Researcher: The starting design is a 90-residue minibinder against a STAS domain-containing protein from Cytophagales.

Target: MDVYHEILPDRYVLLLTESPVSANGTAADTLARCLLQAWRSGKTSVWVDCSRLHHLPANARDLLLRYQKRLGRRSVKLVLSKPNAEVQHAFADVAPDARPEIRTTEAQPE

Starting binder: SPNYKLLVDVPKKFKYLSKEEIRRVEEMAEDIVRRVAAGDPQARRDLRRLRRRVRKRLRERGADPDEVFSLRLFRDEKGEPAIYIHFANQ

Predicted structure:
């Protein structure tokens, strides 16, 4: 899993993509650093574009839940954009108020 | 030379643009991301123009661009640019 970002005036966007190489260990560290930057950004929302993911690794899921709590303490929304059914099911055992918001819309405005 | 990426996600047969039209978008986007990596300030404006042109063409062909197309500039952890091109049938 690779991580990219885009900084917009009102939101911080992370793009998660499938990696052709087995780099999941470094992917979790990369995601953690990117989430820390998003948290430090002062944006009113953090959007995670899932439209390129078939599978969300367990360590990435756990990082997203940790930052849902962290961002929530500052009233900053964590939004998952365009997750497939498998990625959505990764949160099915999480209490509704502890889940990131799920949207079918693009992470970027037009 | 500067590092950059072009990320392309296109179905085998896209309904609204020919393979030649899609290849032309990919070529223009690659030129743009290479110029972003080289620090060309015009390149971001050219990306916005390319996006508008493709969106206009998709509307003319009966598509909703918000449903079938994405063209965005991202950066990796090192700050190196990547352009992501996505076409989807709907």
């Amino acid at each position: 899993m690779d991580v990219y970002h885009e900084i917009l005036p009102d939101r911080y966007v992370l793009l998660l993509t499938e990696s052709p190489v087995s780099a999941n260990g470094t992917a979790a560290d990369t995601l953690a650093r990117c989430l820390l930057q998003a948290w430090r950004s002062g944006k009113t929302s953090v959007w995670v574009d899932c439209s390129r993911l078939h599978h969300l690794p367990a360590n990435a899921r756990d990082l997203l839940l940790r930052y849902q709590k962290r961002l929530g303490r500052r009233s900053v929304k964590l939004v998952l954009s365009k997750p497939n059914a498998e990625v959505q099911h990764a949160f099915a055992d999480v209490a509704p108020d502890a889940r990131p918001e799920i949207r079918t819309t693009e992470a970027q405005p037009e | 030379s500067p590092n950059y990426k072009l990320l392309v996600d296109v179905p085998k047969k896209f309904k609204y643009l020919s393979k030649e039209e899609i290849r032309r978008v990919e070529e223009m986007a690659e030129d743009i991301v290479r110029r972003v990596a080289a620090g060309d300030p015009q390149a971001r404006r050219d990306l916005r123009r390319l996006r508008r042109r493709v969106r206009k063409r998709l509307r003319e062909r009966g598509a909703d661009p918000d449903e079938v197309f994405s063209l965005r500039l991202f950066r990796d952890e090192k700050g190196e640019p990547a352009i992501y091109i996505h076409f989807a049938n709907q």

How does it sit?

Modeller: Both the structures and the binding outcomes here come from computation, not measurement. The binder's second strand lies along a target strand, with binder R75 making backbone hydrogen bonds to target H5. Binder F74 packs against target Y4, H5, E6, V13 and L15, and binder Y84 against target L15 and R52. Around them, binder R55, R72 and E77 form salt bridges with target E110, E6 and R33, respectively.

Researcher: The first step combines L7Y, R75L and E77R. Binder L7 rests on target Y4, R75 pairs with target H5, and E77 holds target T30 and R33. Is binding predicted to be stronger?

Modeller: No, it is predicted to weaken greatly, and no reliable pose emerges. An arginine facing target R33 could be repelled, but the three edits cannot be separated.

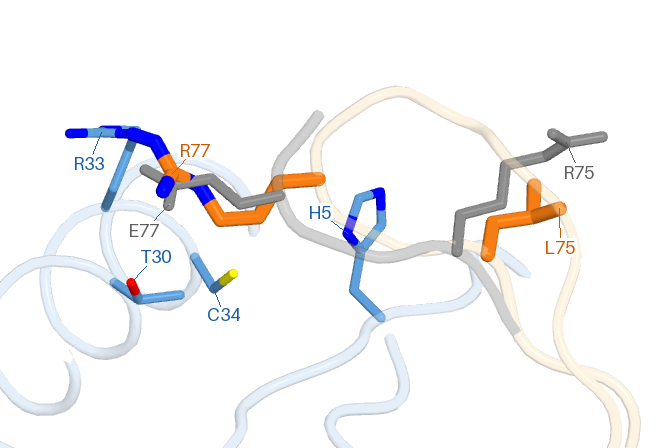
E77R and R75L near target H5, T30, R33 and C34, with old side chains gray, new ones orange and target residues blue. In every panel, a dashed line is a polar contact in that particular model; the text counts only contacts that most of the models share.

Researcher: How does E77A alone affect recognition? That loop glutamate has a hydrogen bond to target T30 as well as its salt bridge.

Modeller: Predicted recognition is essentially the same. Alanine only grazes target V3 and T30, so those polar bonds seem to contribute little overall, perhaps because water competes for them.

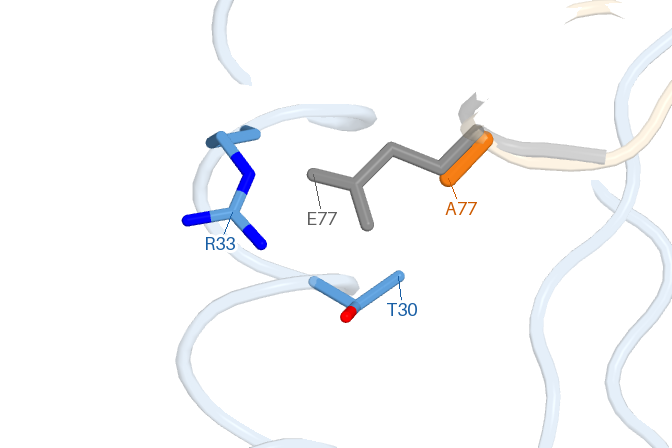
E77A with target T30 and R33.

Researcher: Binder R72 pairs with target E6 and leans on target Q108. Does R72D at least match the baseline?

Modeller: No, it falls far short in the prediction, with no dependable pose. The likely cause is swapping a complementary charge for one that repels target E6.

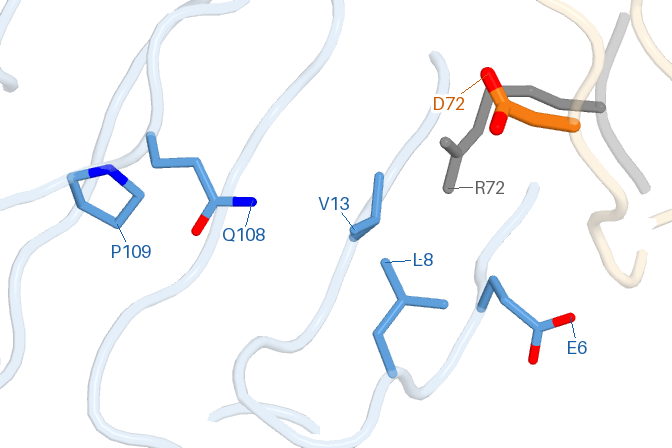
R72D with target E6, L8, V13, Q108 and P109.

Researcher: Any penalty from K5F, D9A and E77Y together? Binder K5 hydrogen-bonds to target Y4, D9 brushes target R52, and E77 has its bonds to target T30 and R33.

Modeller: Yes, a predicted penalty. Binder F5 hardly reaches target Y4, A9 still brushes target R52, and Y77 packs against target T30. Losing the K5 hydrogen bond may matter, though no edit is isolated.

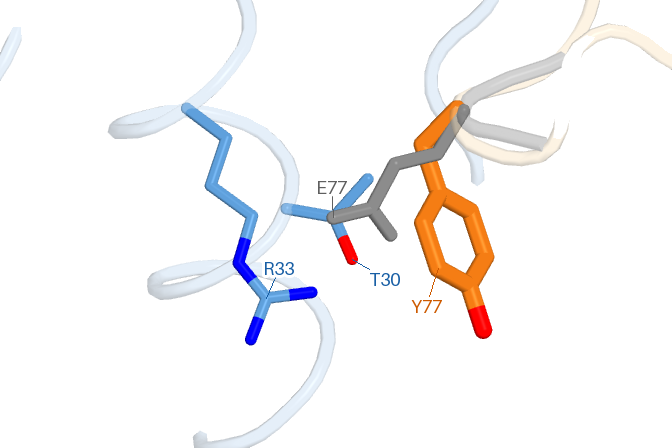
E77Y with target T30 and R33.

Researcher: E77D shortens the acid that meets target T30 and R33. Does it strengthen or weaken the complex?

Modeller: Neither, as modelled. Aspartate keeps both the hydrogen bond and the salt bridge, so the shorter reach appears sufficient.

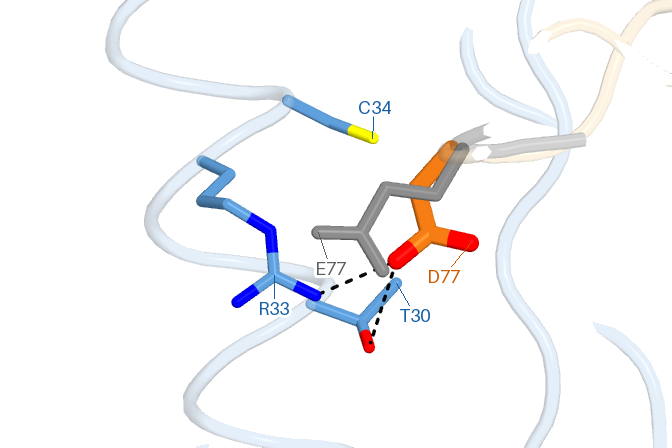
E77D with target T30, R33 and C34.

Researcher: Next come R51E, F74Y and H86L. Binder R51 skims target Q108 and E110, F74 fills the patch around target V13 and L15, and H86 has no stable contact. Do they tighten binding?

Modeller: No, computed binding weakens. Binder E51 loses touch with the target, Y74 keeps the patch except for target E6, and L86 grazes target K82 and E106. A hydroxyl may suit that greasy patch poorly, or the new acid may be repelled by target E110.

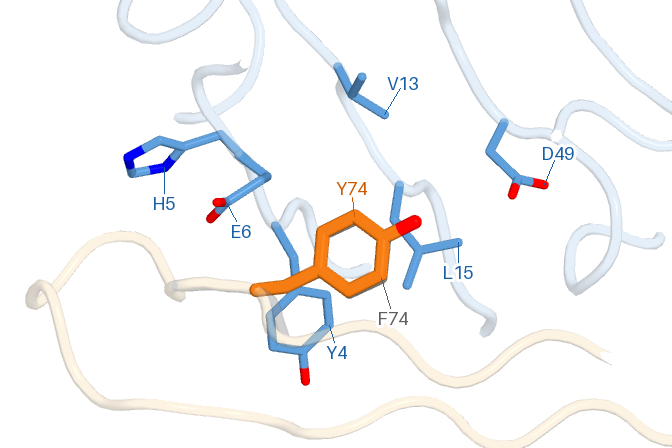
F74Y with target Y4, H5, E6, V13, L15 and D49.

Researcher: What do L71R, L73A and H86L do to recognition? Binder L71 and H86 make no lasting contact, and L73 only brushes target E6.

Modeller: Predicted recognition suffers badly, and the pose becomes uncertain. The old contacts don't explain it. The leucines may support the binder's own fold, but that is conjecture.

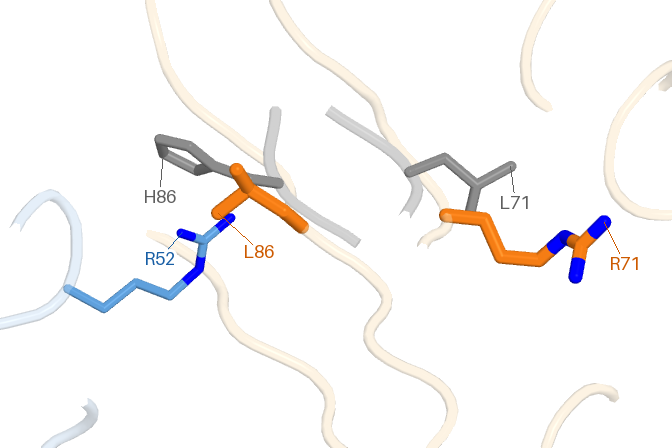
H86L and L71R with target R52.

Researcher: E77M puts methionine where glutamate bonds to target T30 and R33. Is that at least as good as the baseline?

Modeller: Yes, it is predicted to surpass it by a wide margin, and it becomes the baseline. Methionine packs against target R33 and C34, while binder Y84 gains contact with target S51. Since alanine and aspartate change little, the gain probably comes from a long, flexible, nonpolar chain fitting against this helix.

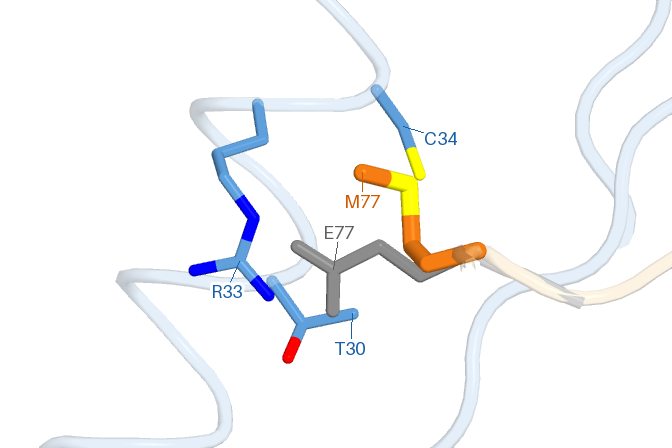
E77M with target T30, R33 and C34.

Researcher: Binder D76 lies against target Y4. Any cost to D76N?

Modeller: None predicted, and no bonus either, so the baseline stays. Asparagine makes the same contact, suggesting the charge is unimportant here.

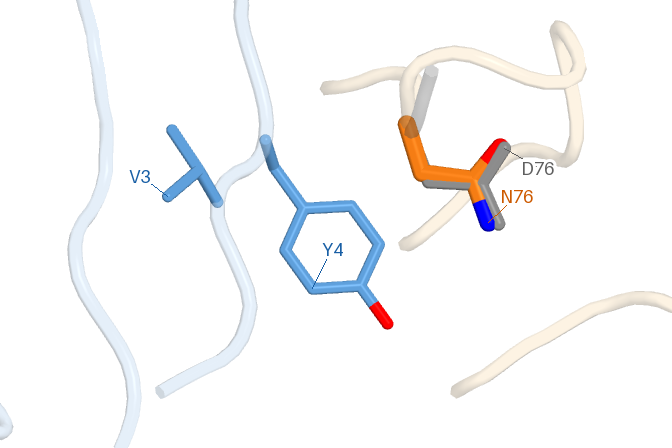
D76N with target V3 and Y4.

Researcher: Now L7H, F69Y and Y84W. Binder L7 packs against target Y4 and R52, F69 skims target Q108, and Y84 sits on target L15, S51 and R52. Is the complex stronger or weaker?

Modeller: Much weaker, as predicted. Binder H7 only grazes target Y4, and Y69 still skims target Q108. Binder W84 adds target Y4 and T17 but loses S51, and binder F74 slips off target V13. The larger ring may disturb the central packing despite new contacts elsewhere, though the histidine could equally be responsible.

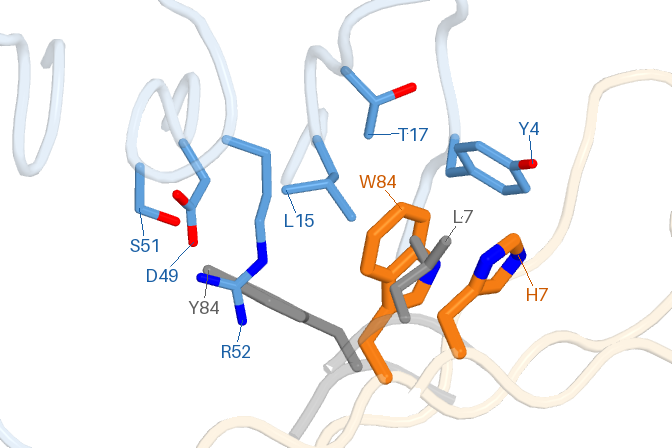
Y84W and L7H with target Y4, L15, T17, D49, S51 and R52.

Researcher: Binder V8 makes only glancing contact with target R52. Does V8L give stronger binding?

Modeller: No, modelled binding weakens sharply. Leucine's own contact is just as faint, but binder R72 leaves target E6 for the backbone of target Q108 and P109, and binder Y84 loses target S51. The effect looks indirect, perhaps through shifted packing within the binder.

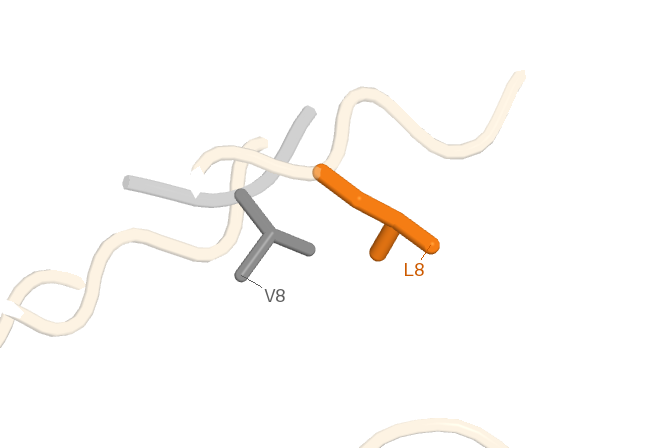
V8L, with no target residue near enough to draw.

Researcher: How does R72D affect recognition with M77 in place? Here the arginine pairs with target E6 and rests on target P109.

Modeller: Predicted recognition again suffers greatly. Aspartate finds no stable contact, binder F74 loses target E6, and binder Y84 loses target S51. Methionine evidently cannot compensate for the reversed charge.

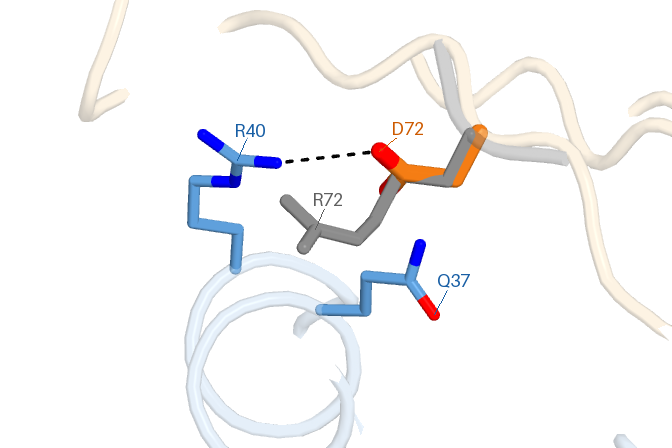
R72D, with the old binder laid onto the new pose, and target Q37 and R40.

Researcher: Binder H86 lightly touches target S51 and K82. Does H86R keep up with the baseline?

Modeller: Yes, the prediction matches it without displacing it. Arginine forms a salt bridge with target E106 but lies against the like-charged target K82, and binder F74 loses target V13. These effects may cancel.

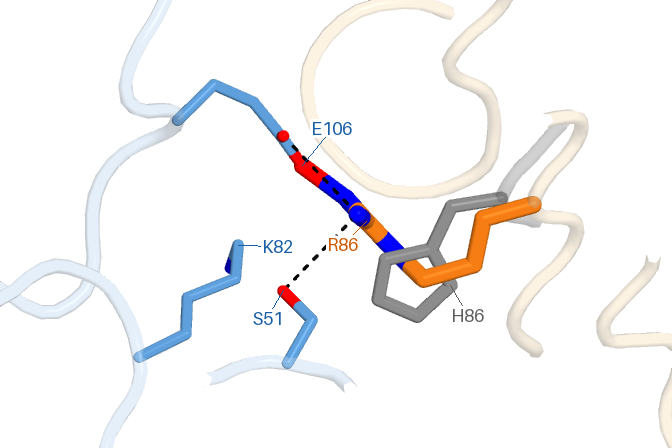
H86R with target S51, K82 and E106.

Researcher: Any penalty from L73H, where the leucine just brushes target E6?

Modeller: Yes, a computed penalty. Histidine makes the same faint contact, so the interface offers no explanation. A polar ring might support this strand less well.

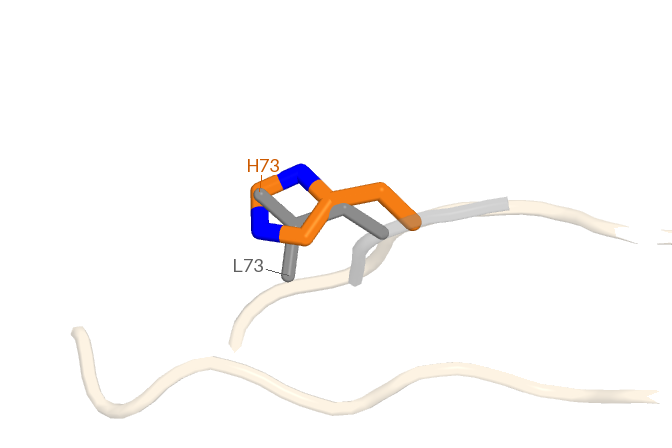
L73H, with no target residue near enough to draw.

Researcher: R72E puts a longer acid in place of the arginine meeting target E6 and P109. Does it strengthen or weaken the complex?

Modeller: It weakens the predicted complex greatly. Glutamate rests on target Q108, and the interface rearranges: binder R44 takes over target E6, while binder F74 loses target E6 and Y84 loses target S51. Both acids fare badly, which points to charge more than length.

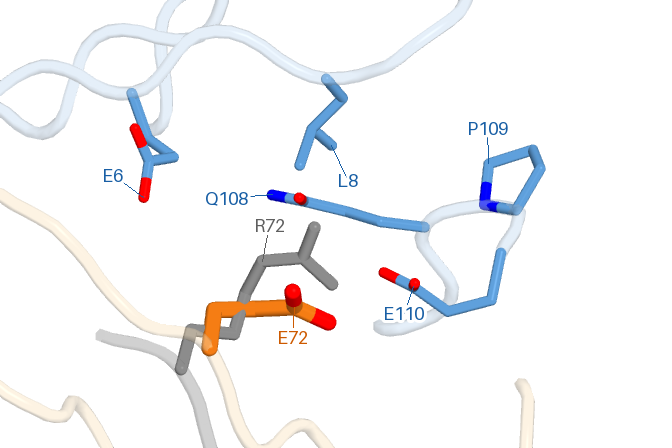
R72E with target E6, L8, Q108, P109 and E110.

Researcher: Take D76N, A82L and H86R together. Binder D76 and A82 both pack against target Y4, and H86 skims target S51 and K82. Is binding stronger than the baseline's?

Modeller: Yes, stronger binding is predicted, and all three edits are kept. Binder N76 and L82 pack against target Y4, and R86 against target K82. D76N and H86R each change little alone, so leucine may help by covering the tyrosine better. But A82L never appears alone, and the edits may work jointly.

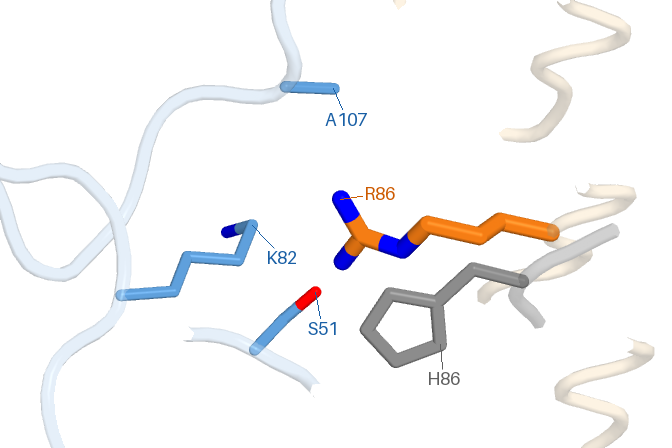
H86R with target S51, K82 and A107.

Researcher: Which design is best overall?

Modeller: That one, carrying D76N, E77M, A82L and H86R. It has a confidently modelled interface and is predicted to bind far better than the start.

Final binder: SPNYKLLVDVPKKFKYLSKEEIRRVEEMAEDIVRRVAAGDPQARRDLRRLRRRVRKRLRERGADPDEVFSLRLFRNMKGEPLIYIRFANQ

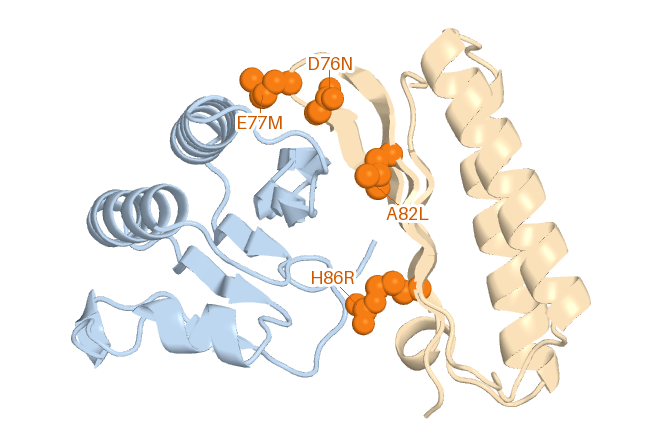
The whole final complex, with the target pale blue, the binder pale orange and side chains that differ from the start as orange spheres.

Researcher: What does this target want from a binder?

Modeller: The predictions favor a strand whose backbone pairs with target H5 through binder position 75, and a positive side chain at binder 72 facing target E6. The best design keeps aromatic F74 against target Y4, V13 and L15, and Y84 against target L15, S51 and R52, though changes to either appear only in combinations.

The clearest predicted gain is a flexible, nonpolar methionine at binder 77, against target C34. Leucine at binder 82 may add useful packing on target Y4, while binder 76 accepts aspartate or asparagine, and 86 histidine or arginine.

The predictions argue against acids at binder 72, leucine at 8 and histidine at 73. Those last two positions hardly contact the target, yet they seem to matter to the residues that do.